Designing a minibinder against a bacterial DUF4178 domain

The surface covered by this binder was largely hydrophobic, a stretch of aromatic and aliphatic side chains drawn from the helices, strands and loops of a bacterial DUF4178 domain-containing protein. A 63-residue minibinder lay against it, mainly through its first and third helices.

The target sequence: MIGFKLNELMTGTHRLSDDPEGGERPLTFALTWGNSSLLQWANPFSDRFLWNEARGWITVDGLVEKADCKGSLHLLYFSGRKIRYDLVFNDEQGRAYRYVGEKRNIWPWNLHRTHVTCYGTVTELETGKVISESIVYFPWRQGLTFLFSFRFTMGNLFQYT

The starting binder: SEEEVLETAKQFARIVFSSLRKNGFLGENEGDPDKFVEYFKERGDLNLAIQILIIAYLSHLFR

Computed backbone of the complex, before any changes:
Amino acid sequence: MIGFKLNELMTGTHRLSDDPEGGERPLTFALTWGNSSLLQWANPFSDRFLWNEARGWITVDGLVEKADCKGSLHLLYFSGRKIRYDLVFNDEQGRAYRYVGEKRNIWPWNLHRTHVTCYGTVTELETGKVISESIVYFPWRQGLTFLFSFRFTMGNLFQYT
Amino acid sequence: SEEEVLETAKQFARIVFSSLRKNGFLGENEGDPDKFVEYFKERGDLNLAIQILIIAYLSHLFR
Repeated sequence: MIGFKLNELMTGTHRLSDDPEGGERPLTFALTWGNSSLLQWANPFSDRFLWNEARGWITVDGLVEKADCKGSLHLLYFSGRKIRYDLVFNDEQGRAYRYVGEKRNIWPWNLHRTHVTCYGTVTELETGKVISESIVYFPWRQGLTFLFSFRFTMGNLFQYT
Repeated sequence: SEEEVLETAKQFARIVFSSLRKNGFLGENEGDPDKFVEYFKERGDLNLAIQILIIAYLSHLFR
């Protein structure tokens, strides 16, 4: 079964919900994402249509630095004209958090903004408390690095070792 | 195997070309997905061919 992977970095800022006047802080994540089956990825009748498994790291300044994260990237054209990142990570004390980021309102006339801009929240999973709200961008200097990161895969998309 | 990668690439190209034609982004006789893939394969650029196809596929889905 032939699949693919790509590497993507998104970087920008967030504001802590408990300190809205405290200013913007860095938020960055770097992911390898893809699908173990290119053909199922492209098939609108498949459960994995435009769905991608993702792993990498996330930095949320004031919370975590380069925490391992995992989750998904889903291209939700049919349900909302959006792209959704859904990542889980832990702090040093083992508390679980969820980053949900969306590239929204995607139309042909606003692609220069909507494809590079991702609006997100970080939520503590046990409490449901929103920790921060963020906006991150696809750095345009990354463009060639992103393209050259493409590779075919055979078998498992990620490995434990 | 290289044969499995090539056949998968051609099947994906057929999906992308068909979708582009159905949505009015390609003419009915415009392009041949198998020849598109073979062109890039012969030049050692099959990864680039798939990236072009992914970009085209995703771009028309956002219209």

At the outset, the binder's helix 1 lay on the target's Ile2, Leu38, Leu39, Trp41 and Ala42. Helix 3 ran from the target's Phe152, Phe150 and Leu147, past Trp41, to Tyr77. Every structure and outcome we will look at came from computational prediction, with the interface evaluated in models and never measured. Each design was made from the best sequence so far, which I call the parent sequence, and compared with it. The changed residues always belong to the binder.

Design 1. With Val5→Ala/Ile50→Ala in the binder, predicted affinity fell. Val5, in helix 1, had rested on the target's Ile2 and Phe152, and Ile50, in helix 3, on Phe150 and Phe152. Trimming both may have left too little against Phe152, but the complex could not be modelled reliably, and the two effects could not be separated. The parent sequence stayed.

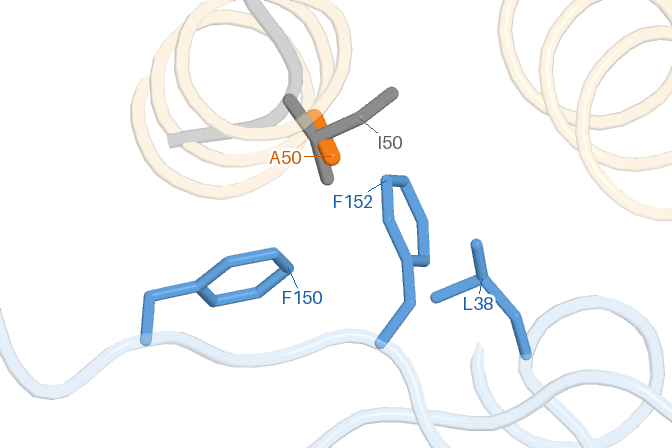
Ile50→Ala beside the target's Leu38, Phe150 and Phe152, with the old side chain gray, the new one orange and target residues blue, as in all close-ups. Dashes in these pictures mark polar contacts in a single prediction; only those that persist from model to model count as bonds in the text.

Design 2. For Ile15→Val/Phe62→Gln, computed binding was about the same as the parent sequence's. Ile15 had only grazed the target's Leu39 and Ala42, and valine made no lasting contact. At the end of helix 3, Gln62 kept phenylalanine's contact with Tyr77, gave up Ile106 and made a backbone hydrogen bond to Arg81. Helix 1 also lost some packing on Leu38 and Trp41. Gains and losses perhaps cancelled, and neither change was kept.

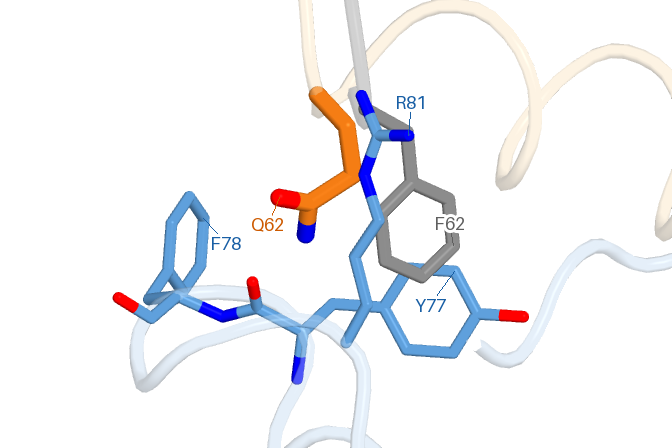
Phe62→Gln near the target's Tyr77, Phe78 and Arg81, with the old binder laid onto the new pose.

Design 3. Here Glu4→Arg/Leu46→Met lowered predicted binding. Glu4 had lain against the target's Ile2, and Leu46 against Phe152. One change reversed a charge and the other made a hydrophobic side chain more flexible. With no dependable model of the complex, I could not tell which mattered, and both were dropped.

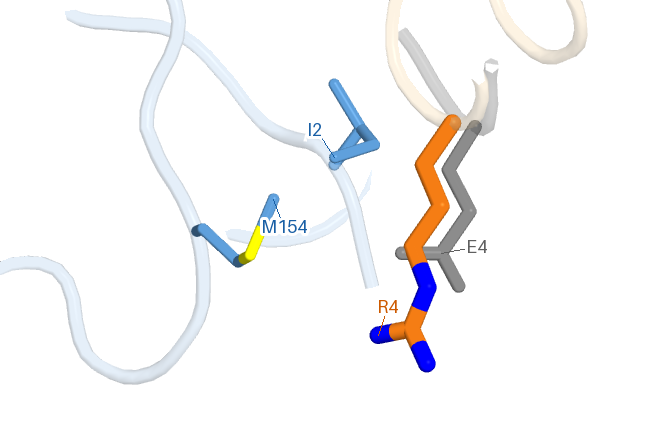
Glu4→Arg with the target's Ile2 and Met154.

Design 4. When the binder carried Glu4→Ile/Asn47→Val, its expected affinity declined. Glu4's neighbour on the target was Ile2, and Asn47 had sat on Phe150 and Phe152, so greasier residues might have seemed a natural match. But both replacements branch at the beta carbon, which can be awkward in a helix. That explanation remained a guess, since the binder's placement was uncertain, and the pair was set aside.

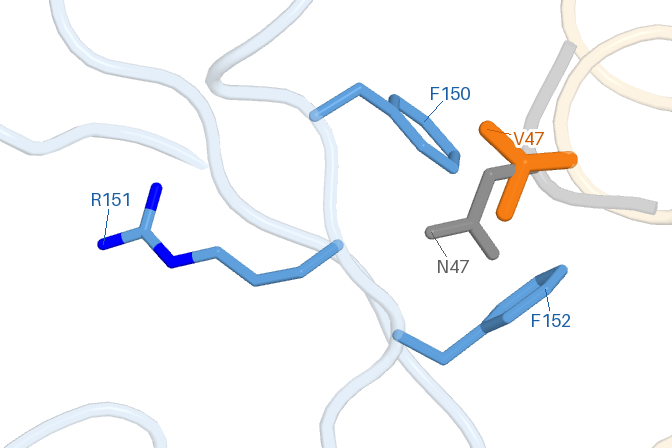
Asn47→Val with the target's Phe150, Arg151 and Phe152.

Design 5. Next came Val5→Leu/Gln51→Arg, and modelled binding improved. Leu5 covered the target's Ile2 and Phe152, as valine had. Arg51 kept glutamine's hydrogen bond to the Leu147 backbone and its packing on Leu147 and Phe150, and also reached Phe148, plausibly because its longer chain can lie along an aromatic ring. Further down helix 3, Ile55 picked up the target's Leu147, and Phe62 picked up Leu50 and Leu75. The credit belonged to the pair, and this became the parent sequence.

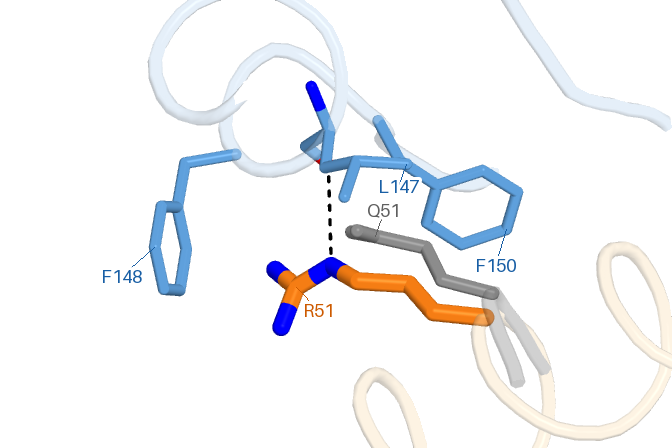
Gln51→Arg with the target's Leu147, Phe148 and Phe150.

Design 6. Thr8→Ile sharply lowered predicted binding. Thr8, in helix 1, had nestled against the target's Ile2 and Leu39. Isoleucine is bulkier and lacks the hydroxyl, so either crowding or the loss of that polar group may have been responsible. No trustworthy arrangement emerged to settle it, and threonine stayed.

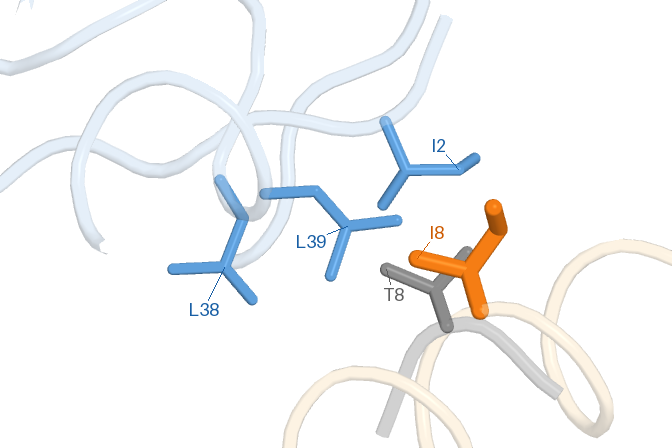
Thr8→Ile with the target's Ile2, Leu38 and Leu39.

Design 7. With Ile15→Phe/Tyr57→Met, computed affinity fell a long way. Both original residues had touched the target's Ala42, and Tyr57, in helix 3, had also hydrogen-bonded to its backbone. Methionine cannot replace that hydroxyl, and a ring at position 15 may have needed more room than was available. The model was too uncertain to show either effect, and we kept the parent sequence.

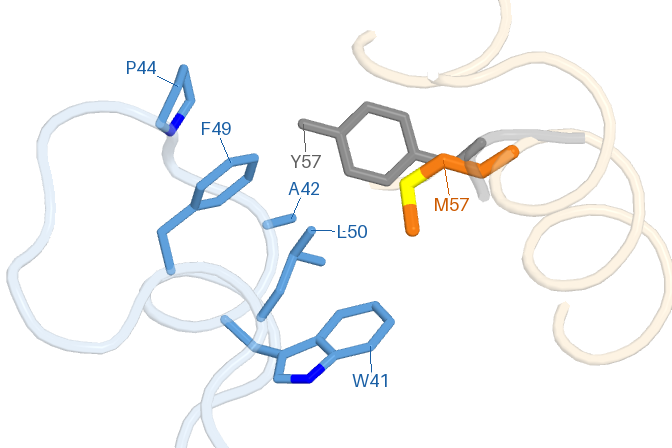
Tyr57→Met with the target's Trp41, Ala42, Pro44, Phe49 and Leu50.

Design 8. For Phe12→Met, predicted binding deteriorated badly. Phe12 had reached from helix 1 across the target's Leu38, Trp41 and Ala42. The variant had no convincing bound position, and my inference was that a flexible chain, though still hydrophobic, could not stand in for a broad, rigid ring. Phenylalanine remained.

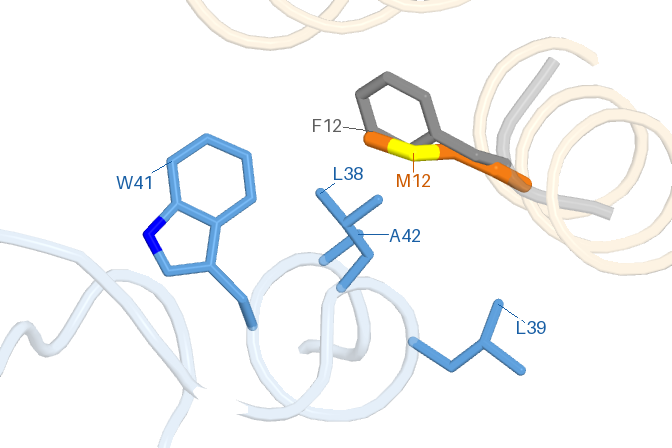
Phe12→Met with the target's Leu38, Leu39, Trp41 and Ala42.

Design 9. Here Gln11→Leu greatly reduced expected binding. Gln11 had leaned on the target's Leu39, which looked like a reasonable partner for another leucine. That contact did not explain the result, and the new complex was too poorly defined to help. The change was discarded.

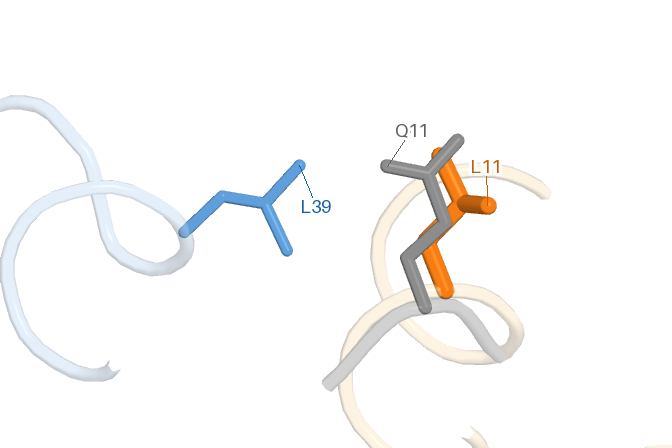
Gln11→Leu with the target's Leu39.

Design 10. Given Asn47→Met/Ile50→Leu, the binder's predicted affinity dropped steeply. Asn47 and Ile50, about a helical turn apart, had shared the target's Phe150 and Phe152. A longer side chain beside a differently branched one may have fitted those rings poorly, though there was no reliable structure to check. Neither change went forward.

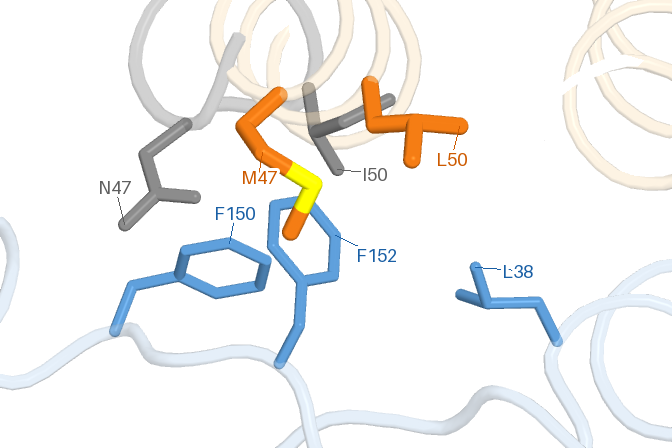
Asn47→Met/Ile50→Leu with the target's Leu38, Phe150 and Phe152.

Design 11. With Phe62→Lys, modelled binding became far weaker, and the binder could not be placed with confidence. In this parent sequence, Phe62 had lain among the target's Leu50, Leu75, Leu76, Tyr77 and Arg81. Lysine probably paid for bringing a positive charge among hydrophobic residues and next to an arginine. Uncharged glutamine had been tolerated in design 2, though with a second change and in an earlier parent sequence. Phe62 was retained.

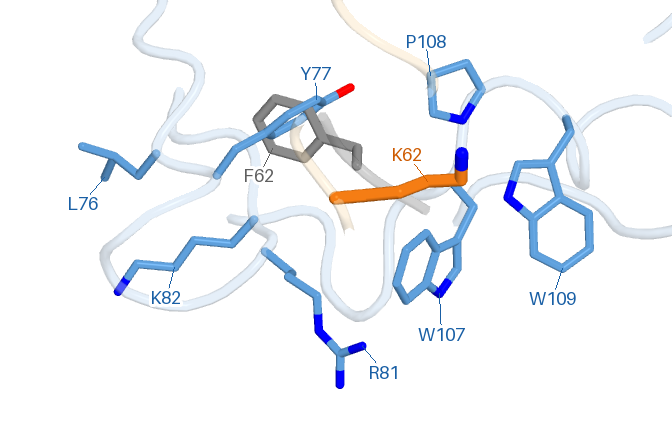
Phe62→Lys with the target's Leu76, Tyr77, Arg81, Lys82, Trp107, Pro108 and Trp109.

Design 12. Ile50→Ala raised predicted binding by a large margin. Alanine still touched the target's Phe150 and Phe152, just as isoleucine had, so the contacts alone did not account for the gain. Perhaps the small, helix-favoring residue let helix 3 settle more comfortably against the rings. Recall that design 1 had included this same change. The setback there may have come from Val5→Ala, or the benefit may have depended on Leu5 and Arg51. This became the parent sequence.

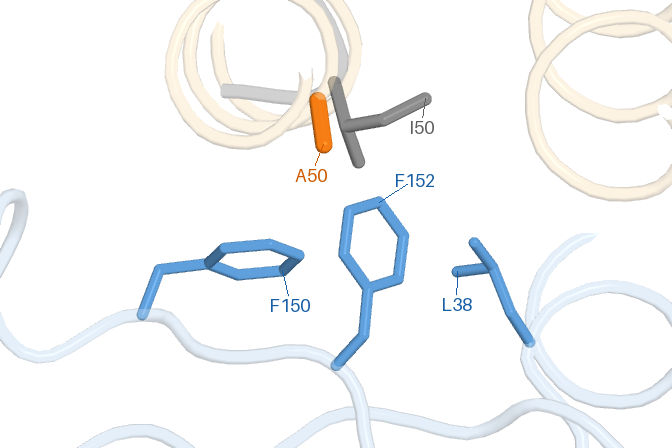
Ile50→Ala with the target's Leu38, Phe150 and Phe152.

Design 13. When the binder carried Leu61→Trp, its computed affinity fell. Leu61, late in helix 3, had rested on the target's Tyr77. Tryptophan kept that contact and added Phe49 and Phe78, but the neighbouring Phe62 lost its hold on the target's Leu50. The larger ring may have gained its partners by disturbing a better fit next door, and leucine stayed.

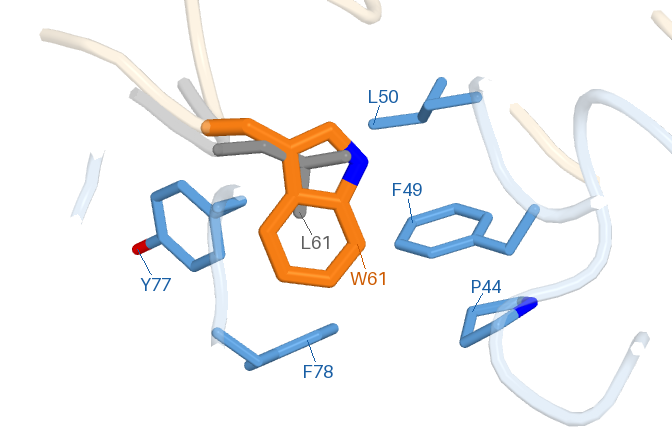
Leu61→Trp with the target's Pro44, Phe49, Leu50, Tyr77 and Phe78.

Design 14. For Leu48→Gln/Ser59→Asp, predicted binding improved. Neither of these helix 3 positions had been in steady contact with the target. Afterwards, Gln48 just brushed the target's Phe148, and Asp59 brushed Trp109. Such light contacts explained little, though polar side chains may simply have suited the rim of the interface. Both changes entered the parent sequence.

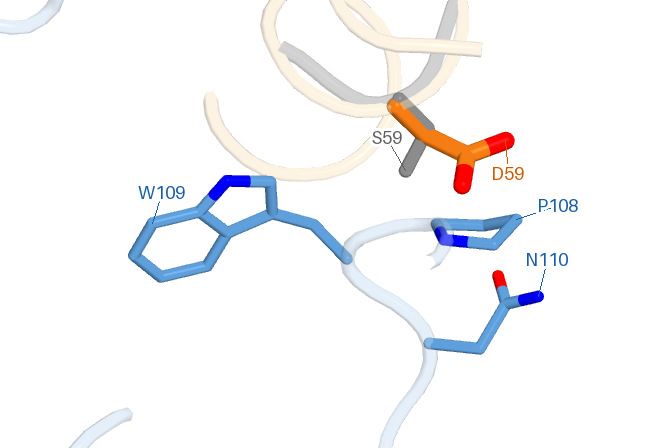
Ser59→Asp with the target's Pro108, Trp109 and Asn110.

Design 15. Here Ser1→Asp/Arg51→Gln lowered modelled binding. At the binder's N-terminus, Asp1 packed against the target's Met154, which serine had only skimmed. Gln51 kept Leu147 and Phe150 and made the hydrogen bond to the Leu147 backbone, which Arg51 no longer showed in this parent sequence, but it lost Phe148. Together with design 5, that suggested arginine's reach was useful, although neither design isolated it. The parent sequence stood.

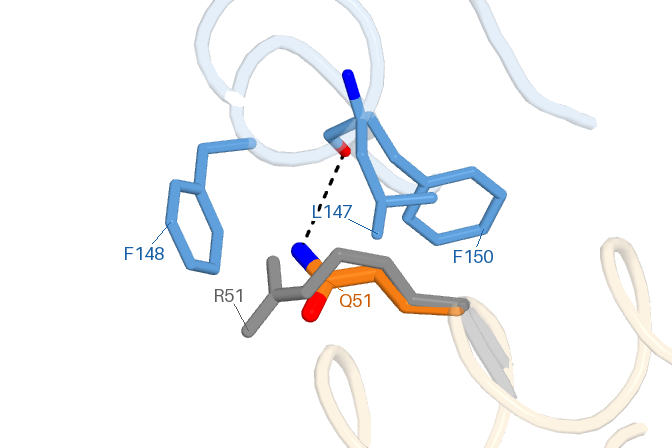
Arg51→Gln with the target's Leu147, Phe148 and Phe150.

Design 16. With Leu46→Met/Ile54→Val, predicted affinity fell heavily. Position 46 hardly met the target's Phe152 before or after. Ile54 had bridged the target's Trp41 and Phe150, whereas the shorter valine reached only Phe150. Thr8 also came off Leu38, and Asn47 lost its packing on Phe150 and Phe152. New hydrogen bonds from Asn47 and Arg51 to the backbones of Phe152 and Leu147 did not compensate. I suspected the lost Trp41 contact, but Met46 could not be excluded, and both changes were rejected.

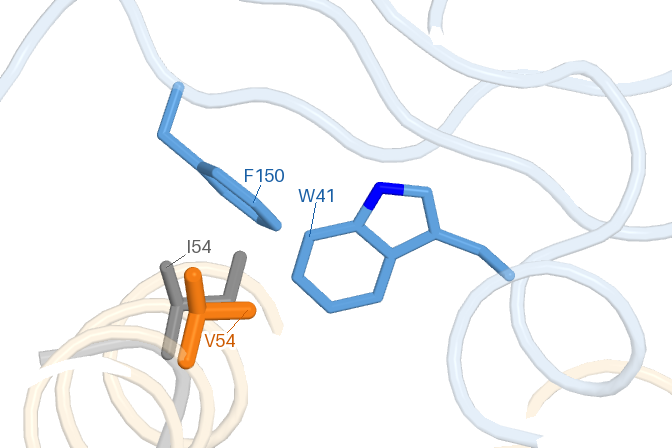
Ile54→Val with the target's Trp41 and Phe150.

The best of the series was therefore design 14, carrying Val5→Leu/Leu48→Gln/Ile50→Ala/Gln51→Arg/Ser59→Asp. Its interface was modelled with confidence, and it was predicted to bind far better than the starting binder.

The final sequence: SEEELLETAKQFARIVFSSLRKNGFLGENEGDPDKFVEYFKERGDLNQAARILIIAYLDHLFR

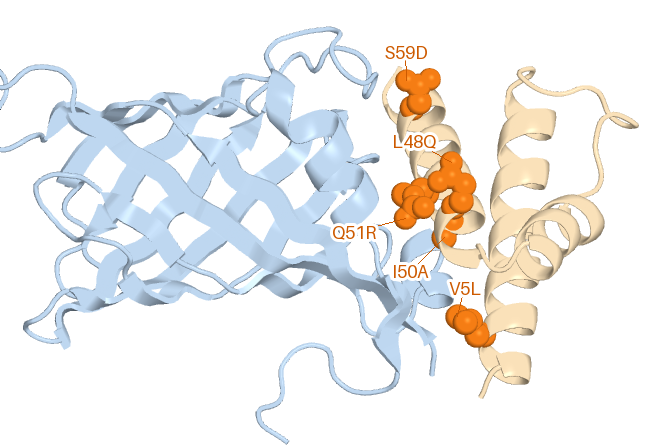
The whole final complex, with the target pale blue, the binder pale orange and side chains that differ from the start as orange spheres.

So what did this target want from a binder? On helix 1, the predictions favored the ring of Phe12 over the target's Leu38, Trp41 and Ala42, with polar Thr8 and Gln11 beside Leu39. The best design also placed Glu4 on the target's Ile2, hydrogen-bonded to the Met1 backbone, and Leu5 across Ile2 and Phe152.

On helix 3, the clearest preference was for a small residue, Ala50, against the target's Phe150 and Phe152. Support for its neighbours came from paired changes: compact Asn47 on the same rings, long Arg51 reaching Phe148, Ile54 spanning Trp41 and Phe150, Tyr57 bonding to the Ala42 backbone, and polar Gln48 and Asp59 at the rim. At the far end, the models favored a medium-sized Leu61 on the target's Tyr77 and an uncharged residue at position 62, where phenylalanine covered Leu50, Leu75 and Tyr77.

The predictions argued against isoleucine at binder position 8, leucine at 11, methionine at 12, tryptophan at 61 and lysine at 62. Hydrophobic as this surface was, they favored side chains that fitted it over ones that were merely larger or greasier.